Our target is Immunity protein 50 of a polymorphic toxin system, from Sphaerotilaceae, possibly just one domain of it: MADRPDLLDYVLFFETEPEWVHSEGWYYGARFSTQRGMDRIIATIAPDEAEFSFEWWQGELLRVRLSSVMASGWEIESSAAKELLRVSFNDERVKFCELQLKPHVRVEWGMSW

And here is the nanobody we start from: QVQLQESGGGLVQPGGSLRLSCAASGRTVSGDLMSWFRQAPGKEREFVAVAGSGDRIIFYADSVQGRFTVSRDDAKNTVYLQMNSLKPEDTAVYYCAISDRDGSSDEPDYWGQGTQVTVSS

Structure prediction before any mutation:
């Protein structure tokens, strides 16, 4: 399936409305902030800028930061038991990132060194 | 000639802290990935943490998440690893590594000599 997720798909995935949306349209930027217990995710989605960035904080501790990497593909799996976003990158180093919000916050990533 | 020099290893009690440093010479590290790996006796070298330039990319191995913090000072060509809440399982030789912008698909381009971290009573 080649279709990108729309804004509603991200609202359902993050379980919140974006806290910020680019003035020219959400495809140019939408920022989400969501909380799962002690885990906080702050993410920016900008398909028309090929941007995916996020930070994962546990309390005051930064666990993951990914920013300024050229996103090329976006897939969401969202159900009552699973919330998973997989982003593919057009980058020589970072190949993909999977951000899971259900059943618990987890990040998996693929890197070429 | 690129050289990486780790420092800051030593003997520490469980629950203690150490800060590792790795100074690079022979290249400017801006644009590189700088990473930490470790190797315990009888085990394969394993990934610990990575920091991209400007802290744009930060990932940690699950085993150190929440306890270790990687950071960079590119003006000093140096990467750091702050290790808190140390456990005996963290005992290993810690290696600094650089992956340049033309890097290989399977391992870093440059490695340091390593610094020993021992966590024991």
């Amino acid at each position: 399936m080649a279709d990108r997720p729309d804004l509603l798909d991200y609202v359902l995935f993050f379980e919140t409305e974006p806290e910020w949306v680019h003035s020219e349209g959400w495809y140019y930027g939408a920022r989400f902030s969501t909380q799962r217990g002690m885990d906080r995710i702050i993410a920016t989605i900008a398909p028309d800028e090929a941007e995916f960035s996020f930070e994962w904080w546990q309390g005051e501790l930064l666990r993951v930061r990914l920013s300024s990497v050229m996103a090329s593909g976006w897939e969401i799996e969202s159900s009552a038991a699973k919330e998973l976003l997989r982003v593919s990158f057009n980058d020589e180093r970072v190949k993909f990132c999977e951000l899971q919000l259900k059943p618990h916050v987890r990040v998996e990533w693929g890197m070429s060194w | 000639q690129v050289q990486l020099q780790e420092s800051g290893g030593g003997l520490v009690q469980p629950g203690g802290s150490l800060r590792l440093s790795c100074a690079a010479s022979g290249r400017t590290v801006s644009g590189d990935l700088m990473s930490w790996f470790r190797q315990a006796p009888g085990k394969e070298r394993e990934f610990v943490a990575v920091a991209g330039s400007g802290d744009r990319i930060i990932f940690y191995a699950d085993s150190v998440q929440g306890r270790f913090t990687v950071s960079r000072d590119d003006a000093k060509n140096t990467v750091y690893l702050q290790m808190n809440s140390l456990k005996p399982e963290d005992t290993a030789v810690y290696y600094c590594a650089i992956s340049d912008r033309d890097g290989s698909s399977d391992e870093p381009d440059y490695w340091g000599q390593g610094t020993q971290v021992t966590v024991s009573s």

The site on the target takes in a strand from Leu61 to Leu66, the loop after it through Val69, a loop from Asp91 to Val94, and Trp109 with the tail from Met111 to Trp113. The nanobody's CDR2 pairs with the first strand, CDR3 reaches the target's Arg93 and the tail, and CDR1 and the framework add hydrophobic contacts.

Every structure and binding effect you'll meet is a model's prediction, with no experiment behind it. We number each chain sequentially, with no antibody scheme. Mutations are always in the binder, and each step is compared with the running best.

## Step 1: Asp100→Glu/Gly103→Arg

Following Asp100→Glu/Gly103→Arg, the complex is predicted to be more stable. Both positions are in CDR3. Glu100 keeps the backbone hydrogen bond that aspartate made to the target's Arg93. Gly103 only grazed the target's Arg93 and Trp113, whereas Arg103 bonds to Arg93 through its backbone. That extra bond may help, but we can't divide the credit. Both mutations carry forward.

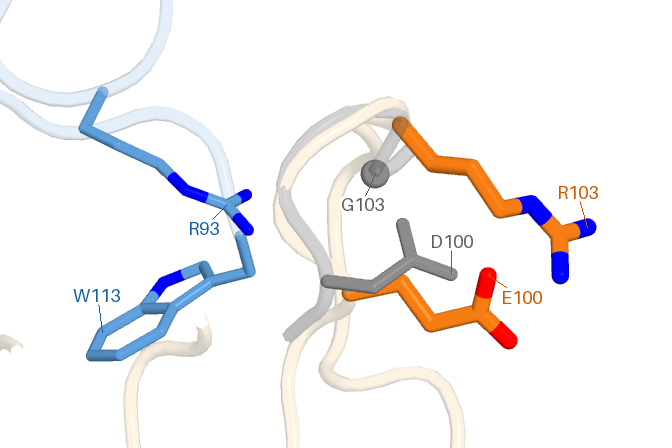
Asp100→Glu/Gly103→Arg beside the target's Arg93 and Trp113, with old side chains in gray, new ones in orange and target residues in blue. The close-ups each come from a single predicted structure, whose polar contacts are dashed; the discussion ignores those that don't recur across predictions.

## Step 2: Phe59→Trp/Glu107→Ile

Against the running best, Phe59→Trp/Glu107→Ile is predicted to leave us a far poorer binder. Phe59, in CDR2, rests against the target's Val64, Trp109 and Met111, while Glu107, in CDR3, just brushes its Trp113. The variant can't be placed reliably on the target, so we have no new contacts to read, and either mutation could be responsible.

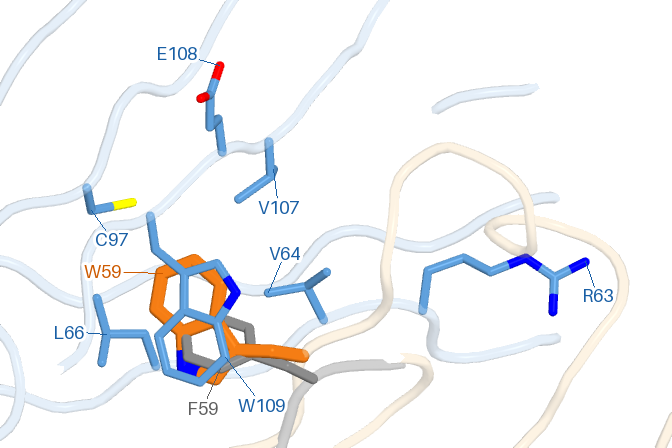
Phe59→Trp near the target's Val64, Leu66 and Trp109.

## Step 3: Phe59→Val

Next is Phe59→Val, and the computed verdict is a badly impaired binder. No dependable binding mode emerges. Valine is still hydrophobic, but it is probably too short to span the target's Val64, Trp109 and Met111 as the ring does.

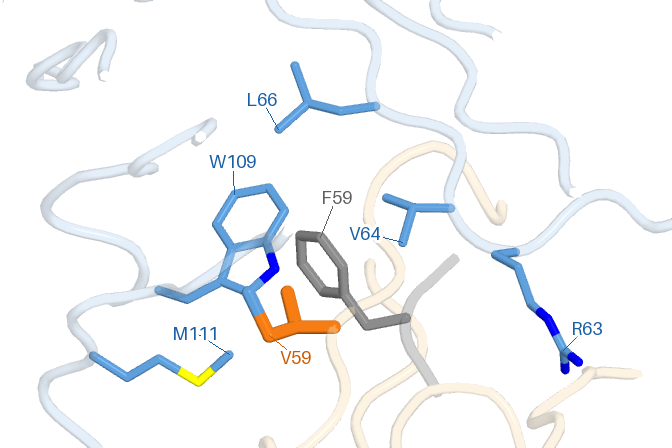
Phe59→Val with the target's Val64, Trp109 and Met111.

## Step 4: Ser99→Tyr

With Ser99→Tyr, the modelled complex is much less stable. This CDR3 serine lies against the target's Trp113, and its backbone bonds to the target's Arg93. The variant's position is uncertain, but a reasonable inference is that a large ring has no room between those two.

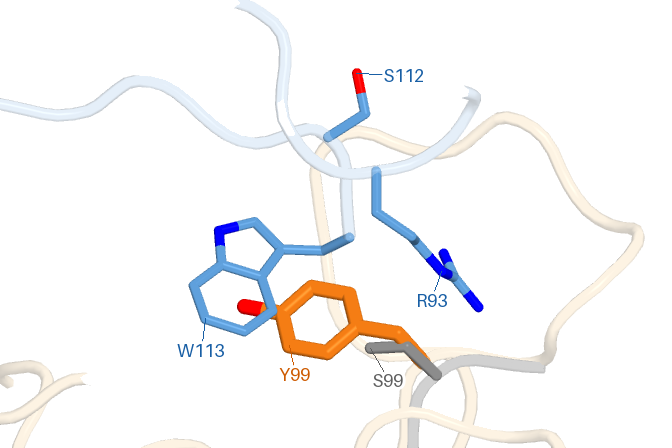
Ser99→Tyr, laid onto the earlier design's pose, with the target's Arg93, Ser112 and Trp113.

## Step 5: Asp55→Ile

Asp55→Ile is expected to give a far weaker binder than the running best. Asp55, in CDR2, only skims the target's Arg65, yet the variant finds no convincing fit. So light a contact doesn't explain the result, though losing a negative charge near an arginine may contribute.

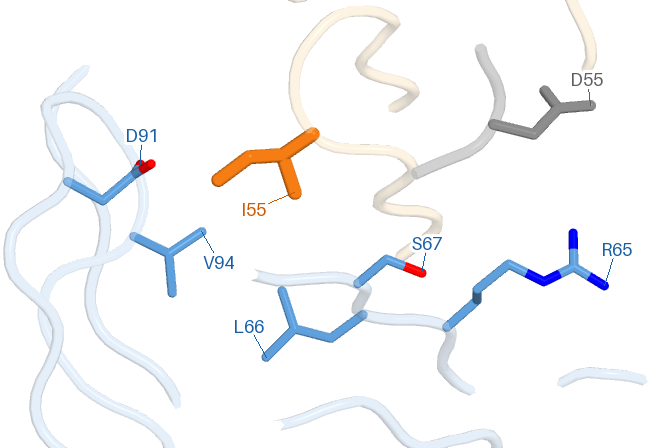
Asp55→Ile, laid onto the earlier design's pose, near the target's Arg65, Leu66 and Ser67.

## Step 6: Arg56→Tyr/Phe59→Val

For Arg56→Tyr/Phe59→Val, the predicted verdict is a severely impaired binder. Arg56, in CDR2, leans on the target's Ser67 and hydrogen-bonds to its backbone, and Phe59 covers the hydrophobic patch we just saw. The new arrangement is unresolved. Since Phe59→Val was very damaging alone, we learn little about tyrosine at 56.

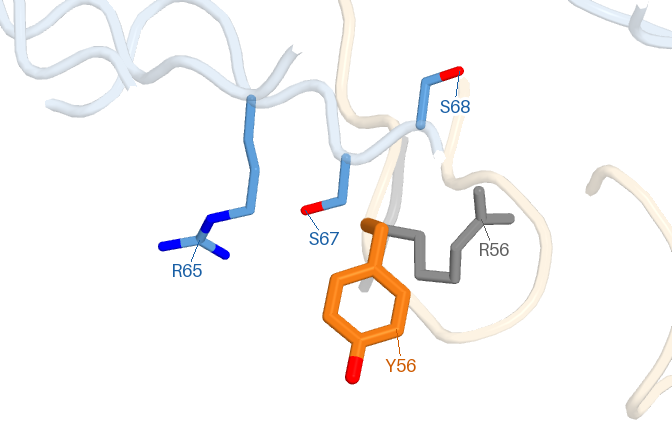
Arg56→Tyr, laid onto the earlier design's pose, with the target's Arg65, Ser67 and Ser68.

## Step 7: Ile57→Pro

After Ile57→Pro, the complex is computed to be far less stable. Ile57, in CDR2, lightly touches the target's Arg65, Leu66 and Val94, and the variant can't be docked with confidence. Both its neighbors in the binder pair with the target's backbone, so a rigid proline may distort that pairing.

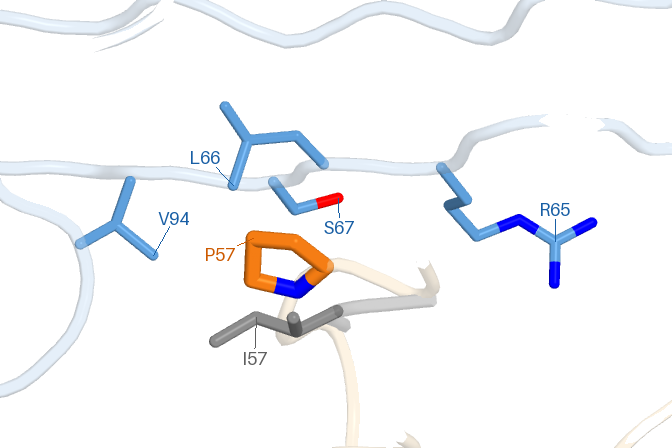
Ile57→Pro, laid onto the earlier design's pose, with the target's Arg65, Leu66 and Val94.

## Step 8: Ile57→Trp

Compared with the running best, Ile57→Trp leaves a much poorer predicted binder. The tryptophan actually settles against the target's Leu66 and Val94, which isoleucine hardly reached. The binder's Ser35 also meets the target's Trp113, and its Asp55 forms a salt bridge with Arg65, although its Phe59 loses Met111. These contacts don't account for the drop; perhaps the bulk strains CDR2.

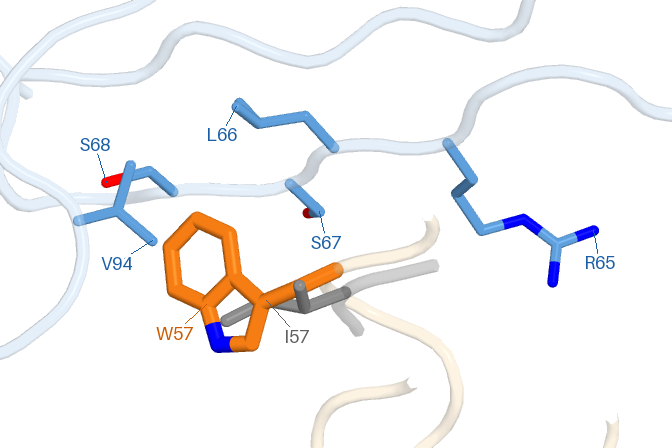
Ile57→Trp with the target's Arg65, Leu66 and Val94.

## Step 9: Arg103→Val/Asp106→Leu

Now Arg103→Val/Asp106→Leu, and the modelled verdict is a greatly impaired binder. Arg103 bonds through its backbone to the target's Arg93, and Asp106 sits at the fringe of the target's Trp113. With two charged CDR3 residues turned hydrophobic, there is no trustworthy placement, and this pair can't tell us which matters more.

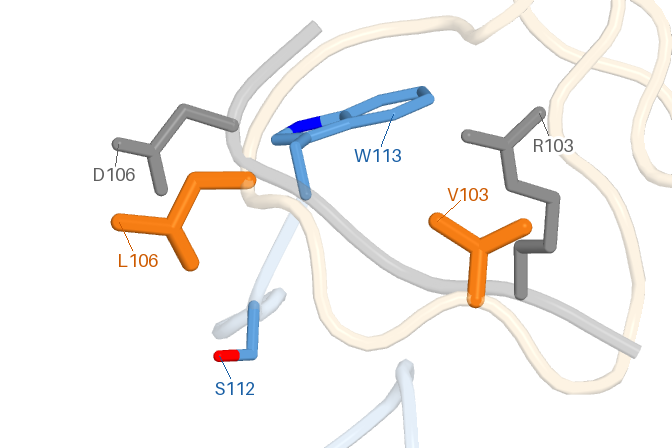
Arg103→Val/Asp106→Leu near the target's Ser112 and Trp113.

## Step 10: Ser99→Ala

Following Ser99→Ala, the predicted complex is far more stable. Serine had a backbone bond to the target's Arg93 and contact with its Trp113; alanine simply nestles against Arg93. Elsewhere, the binder's Ser35 reaches the target's Trp113, its Arg56 gains a backbone bond to Ser67, and its Ile57 meets Leu66. Meanwhile the binder's Leu33 and Ser105 lose their links to Trp113, and its Phe59 loses Met111.

With gains and losses both, the cause is unclear. My reading, which also fits the tyrosine result, is that this tight spot prefers something small and nonpolar. Ala99 joins the running best.

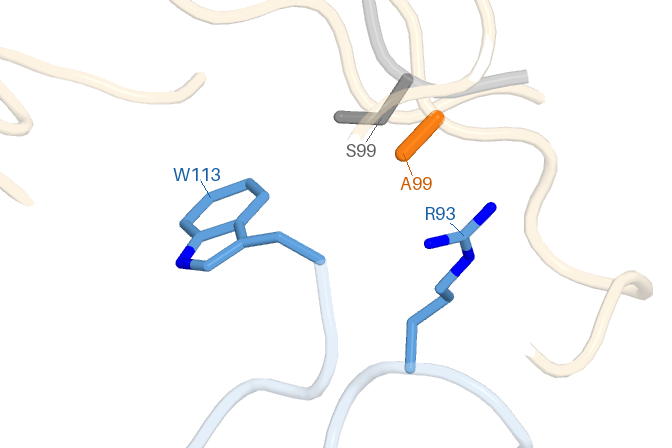
Ser99→Ala with the target's Arg93 and Trp113.

## Step 11: Ser105→Leu

Against this running best, Ser105→Leu is predicted to bind far more weakly. Ser105, in CDR3, makes a backbone hydrogen bond to the target's Ser112, and the variant has no reliable position. Leucine could in principle make that bond too, so I suspect crowding or a change in loop shape.

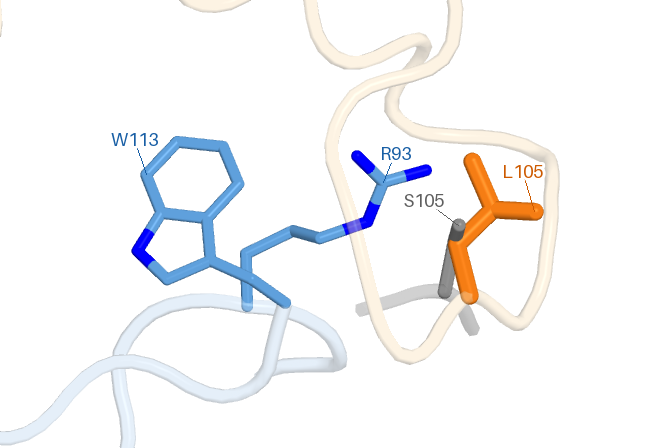
Ser105→Leu near the target's Arg93 and Trp113.

## Step 12: Ile58→Val/Asp109→Ser

For Ile58→Val/Asp109→Ser, the computed verdict is a heavily impaired binder. In CDR2, Val58 keeps the backbone pairing and contact with the target's Arg65 but no longer reaches its Leu62. In CDR3, Ser109 gives up aspartate's salt bridge to the target's Arg93 and makes no lasting contact.

The binder's Leu33 and Ala99 gain contact with the target's Trp113, but its Arg56 trades a bond to Ser67 for simple contact, and its Ile57 leaves Leu66 and Val69. Either mutation could explain the decline.

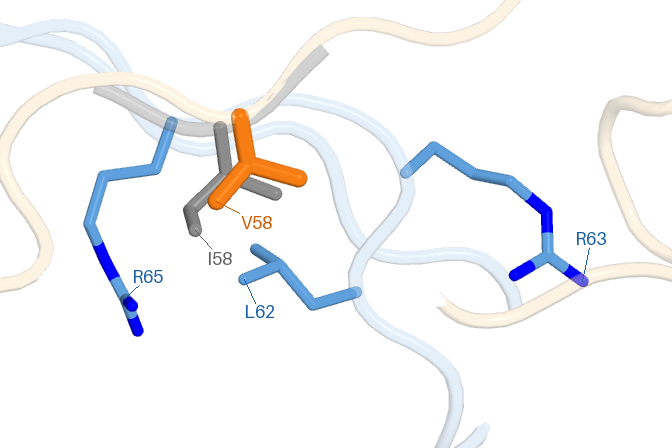
Ile58→Val with the target's Leu62, Arg63 and Arg65.

## Step 13: Leu33→Phe

With Leu33→Phe, the complex is expected to be more stable. This CDR1 leucine touches the target's Arg93 and Met111. Phenylalanine keeps both and adds the target's Val94 and Trp113. The broader ring seems to fill the space between the target's loop and tail more completely. We carry Phe33 forward.

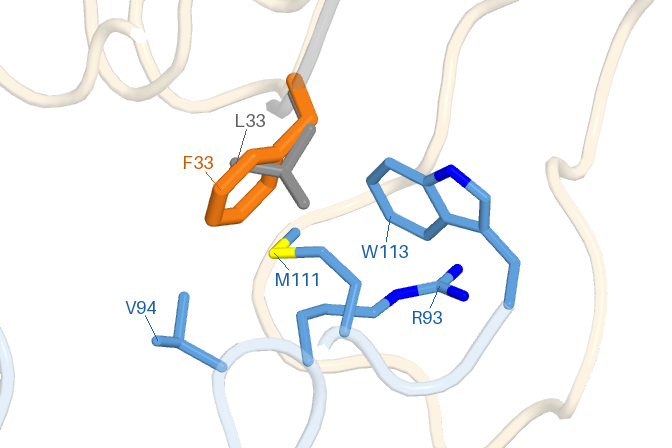
Leu33→Phe among the target's Arg93, Val94, Met111 and Trp113.

## Step 14: Ala99→Tyr

Ala99→Tyr leaves a far poorer predicted binder than the running best. Alanine now sits against the target's Trp113, and the tyrosine variant again yields no credible binding mode. Seeing this in a second background strengthens the inference that space here is scarce.

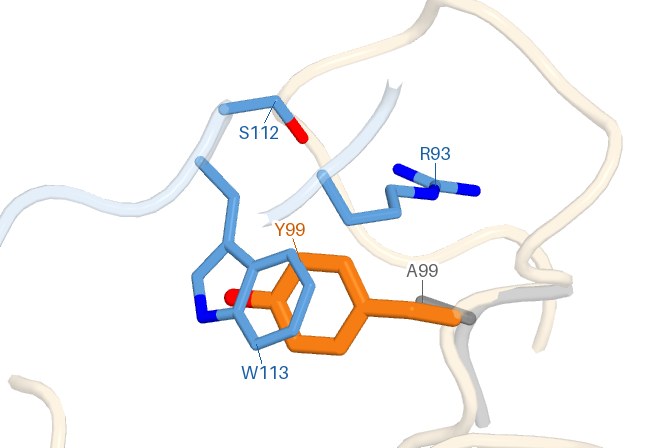
Ala99→Tyr, laid onto the earlier design's pose, with the target's Arg93, Ser112 and Trp113.

## Step 15: Asp55→Gly

We turn to Asp55→Gly, where the modelled verdict is a strongly impaired binder. By now Asp55 has both a backbone bond and a salt bridge to the target's Arg65, and glycine keeps only the former. The binder's Ile58 also loses its side-chain contact with Arg65, and its Arg101 loses a bond to the backbone of the target's Ser68. Isoleucine and glycine both remove the charge, which suggests that the charge matters.

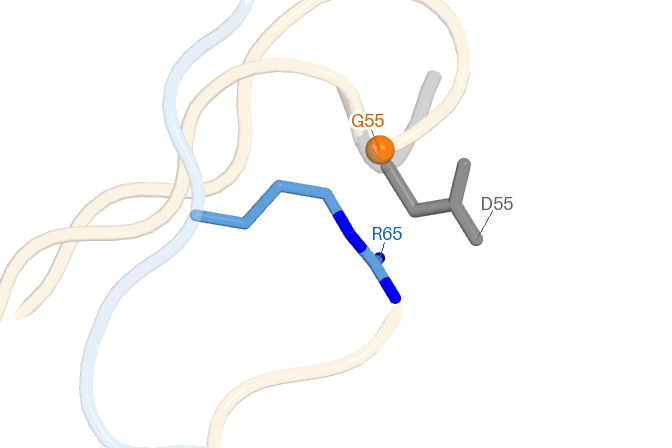
Asp55→Gly beside the target's Arg65.

## Step 16: Asp106→Phe

After Asp106→Phe, the computed complex is much less stable. Asp106 has only glancing contact with the target's Ser112 and Trp113, and the variant's placement is doubtful. The contacts offer no explanation, though CDR3 may need a polar residue here to hold its shape.

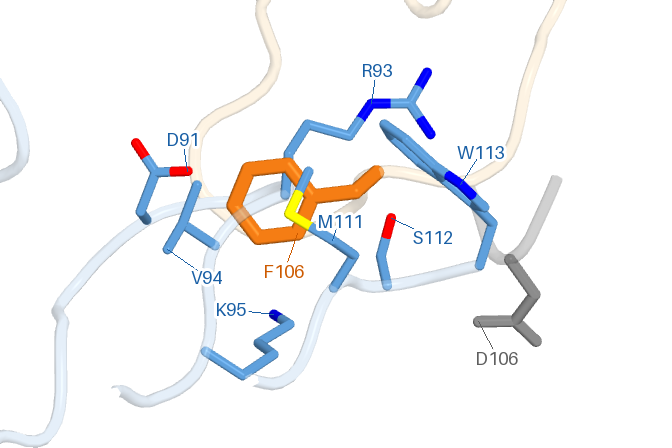
Asp106→Phe, laid onto the earlier design's pose, near the target's Arg93, Ser112 and Trp113.

## Step 17: Arg103→Val

Against the running best, Arg103→Val is predicted to make a far worse binder. We get no dependable structure, so this mutation is damaging even without its partner from step 9. Arginine's bond to the target's Arg93 comes from its backbone, and valine, branching close to the main chain, may disfavor the shape that bond needs.

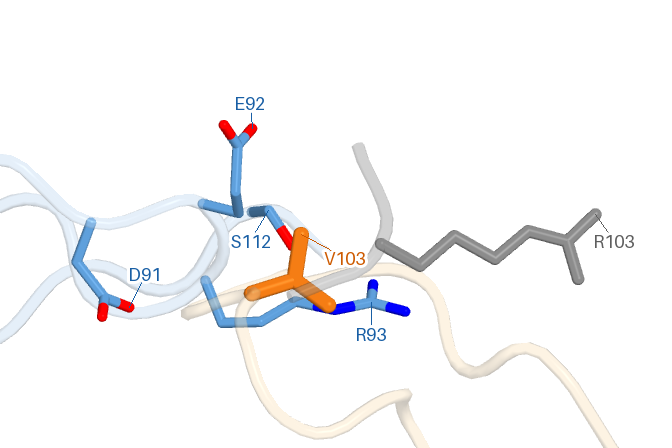
Arg103→Val, laid onto the earlier design's pose, with the target's Asp91, Glu92 and Arg93.

## Step 18: Ile57→Thr

For Ile57→Thr, the predicted verdict is a seriously impaired binder. Isoleucine now lies against the target's Leu66 and Val69, while threonine merely brushes its Arg65, Leu66 and Ser67. The binder's Asp55 loses its salt bridge to Arg65, and its Arg101 loses the bond to Ser68. Taken with proline and tryptophan, this suggests a need for a medium-sized hydrophobic residue that suits a strand.

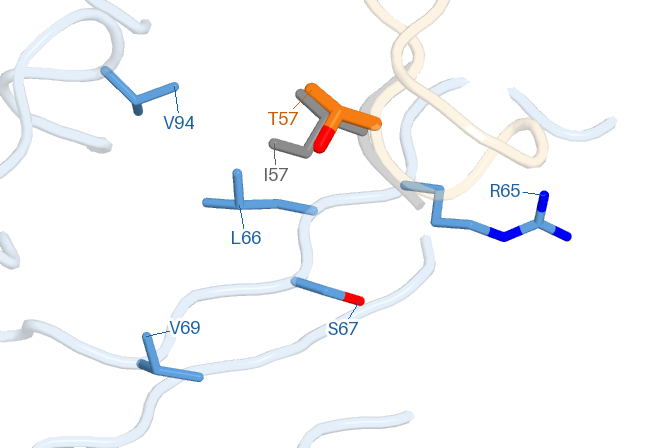
Ile57→Thr with the target's Arg65, Leu66 and Val69.

## Step 19: Arg56→Lys/Phe59→Trp

Following Arg56→Lys/Phe59→Trp, the complex is predicted to be far less stable. Yet Lys56 retains the backbone bonds to the target's Ser67 and the contact with its Ser68, and Trp59 still meets the target's Val64 and Trp109. The contacts leave the result unexplained. Tryptophan at 59 has appeared in two poor variants, but never alone, so it remains only a suspect.

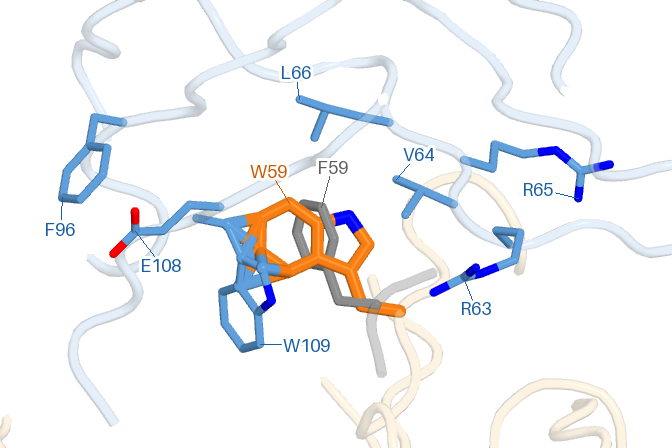
Phe59→Trp with the target's Val64, Leu66 and Trp109.

## What this target wants

The best design overall comes from step 13 and carries Leu33→Phe/Ser99→Ala/Asp100→Glu/Gly103→Arg. It is predicted to bind far better than our starting nanobody, with a confidently modelled interface: QVQLQESGGGLVQPGGSLRLSCAASGRTVSGDFMSWFRQAPGKEREFVAVAGSGDRIIFYADSVQGRFTVSRDDAKNTVYLQMNSLKPEDTAVYYCAIAERDRSSDEPDYWGQGTQVTVSS

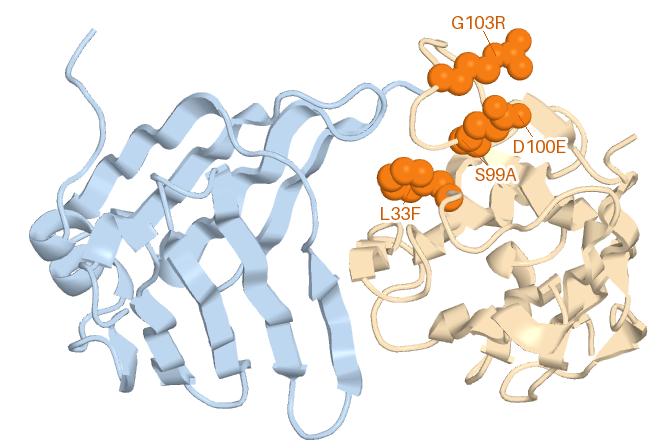
The whole final complex, with the target in pale blue, the binder in pale orange and side chains that differ from the start as orange spheres.

Along the target's strand, the predictions favor a CDR2 that pairs backbone to backbone, Arg56 with the target's Ser67 and Ile58 with its Arg65. They favor an acidic residue at binder position 55 facing Arg65, isoleucine at 57 against Leu66 and Val69, and phenylalanine at 59 over Val64 and Trp109.

Around the target's Trp113, they favor an aromatic ring at binder position 33 and a small nonpolar residue at 99, supported by the binder's Phe37, Val50 and Pro108. The target's Arg93 is the other hub, held by the backbones of the binder's Glu100, Arg103, Ser105 and Glu107 and by a salt bridge from its Asp109.

What the predictions discourage in the binder is bulk at 99, valine at 59, loss of the charge at 55, proline, tryptophan or threonine at 57, and hydrophobic replacements at 103, 105 and 106. Even where a residue hardly meets the target, or meets it only through its backbone, they can strongly prefer one side chain over another.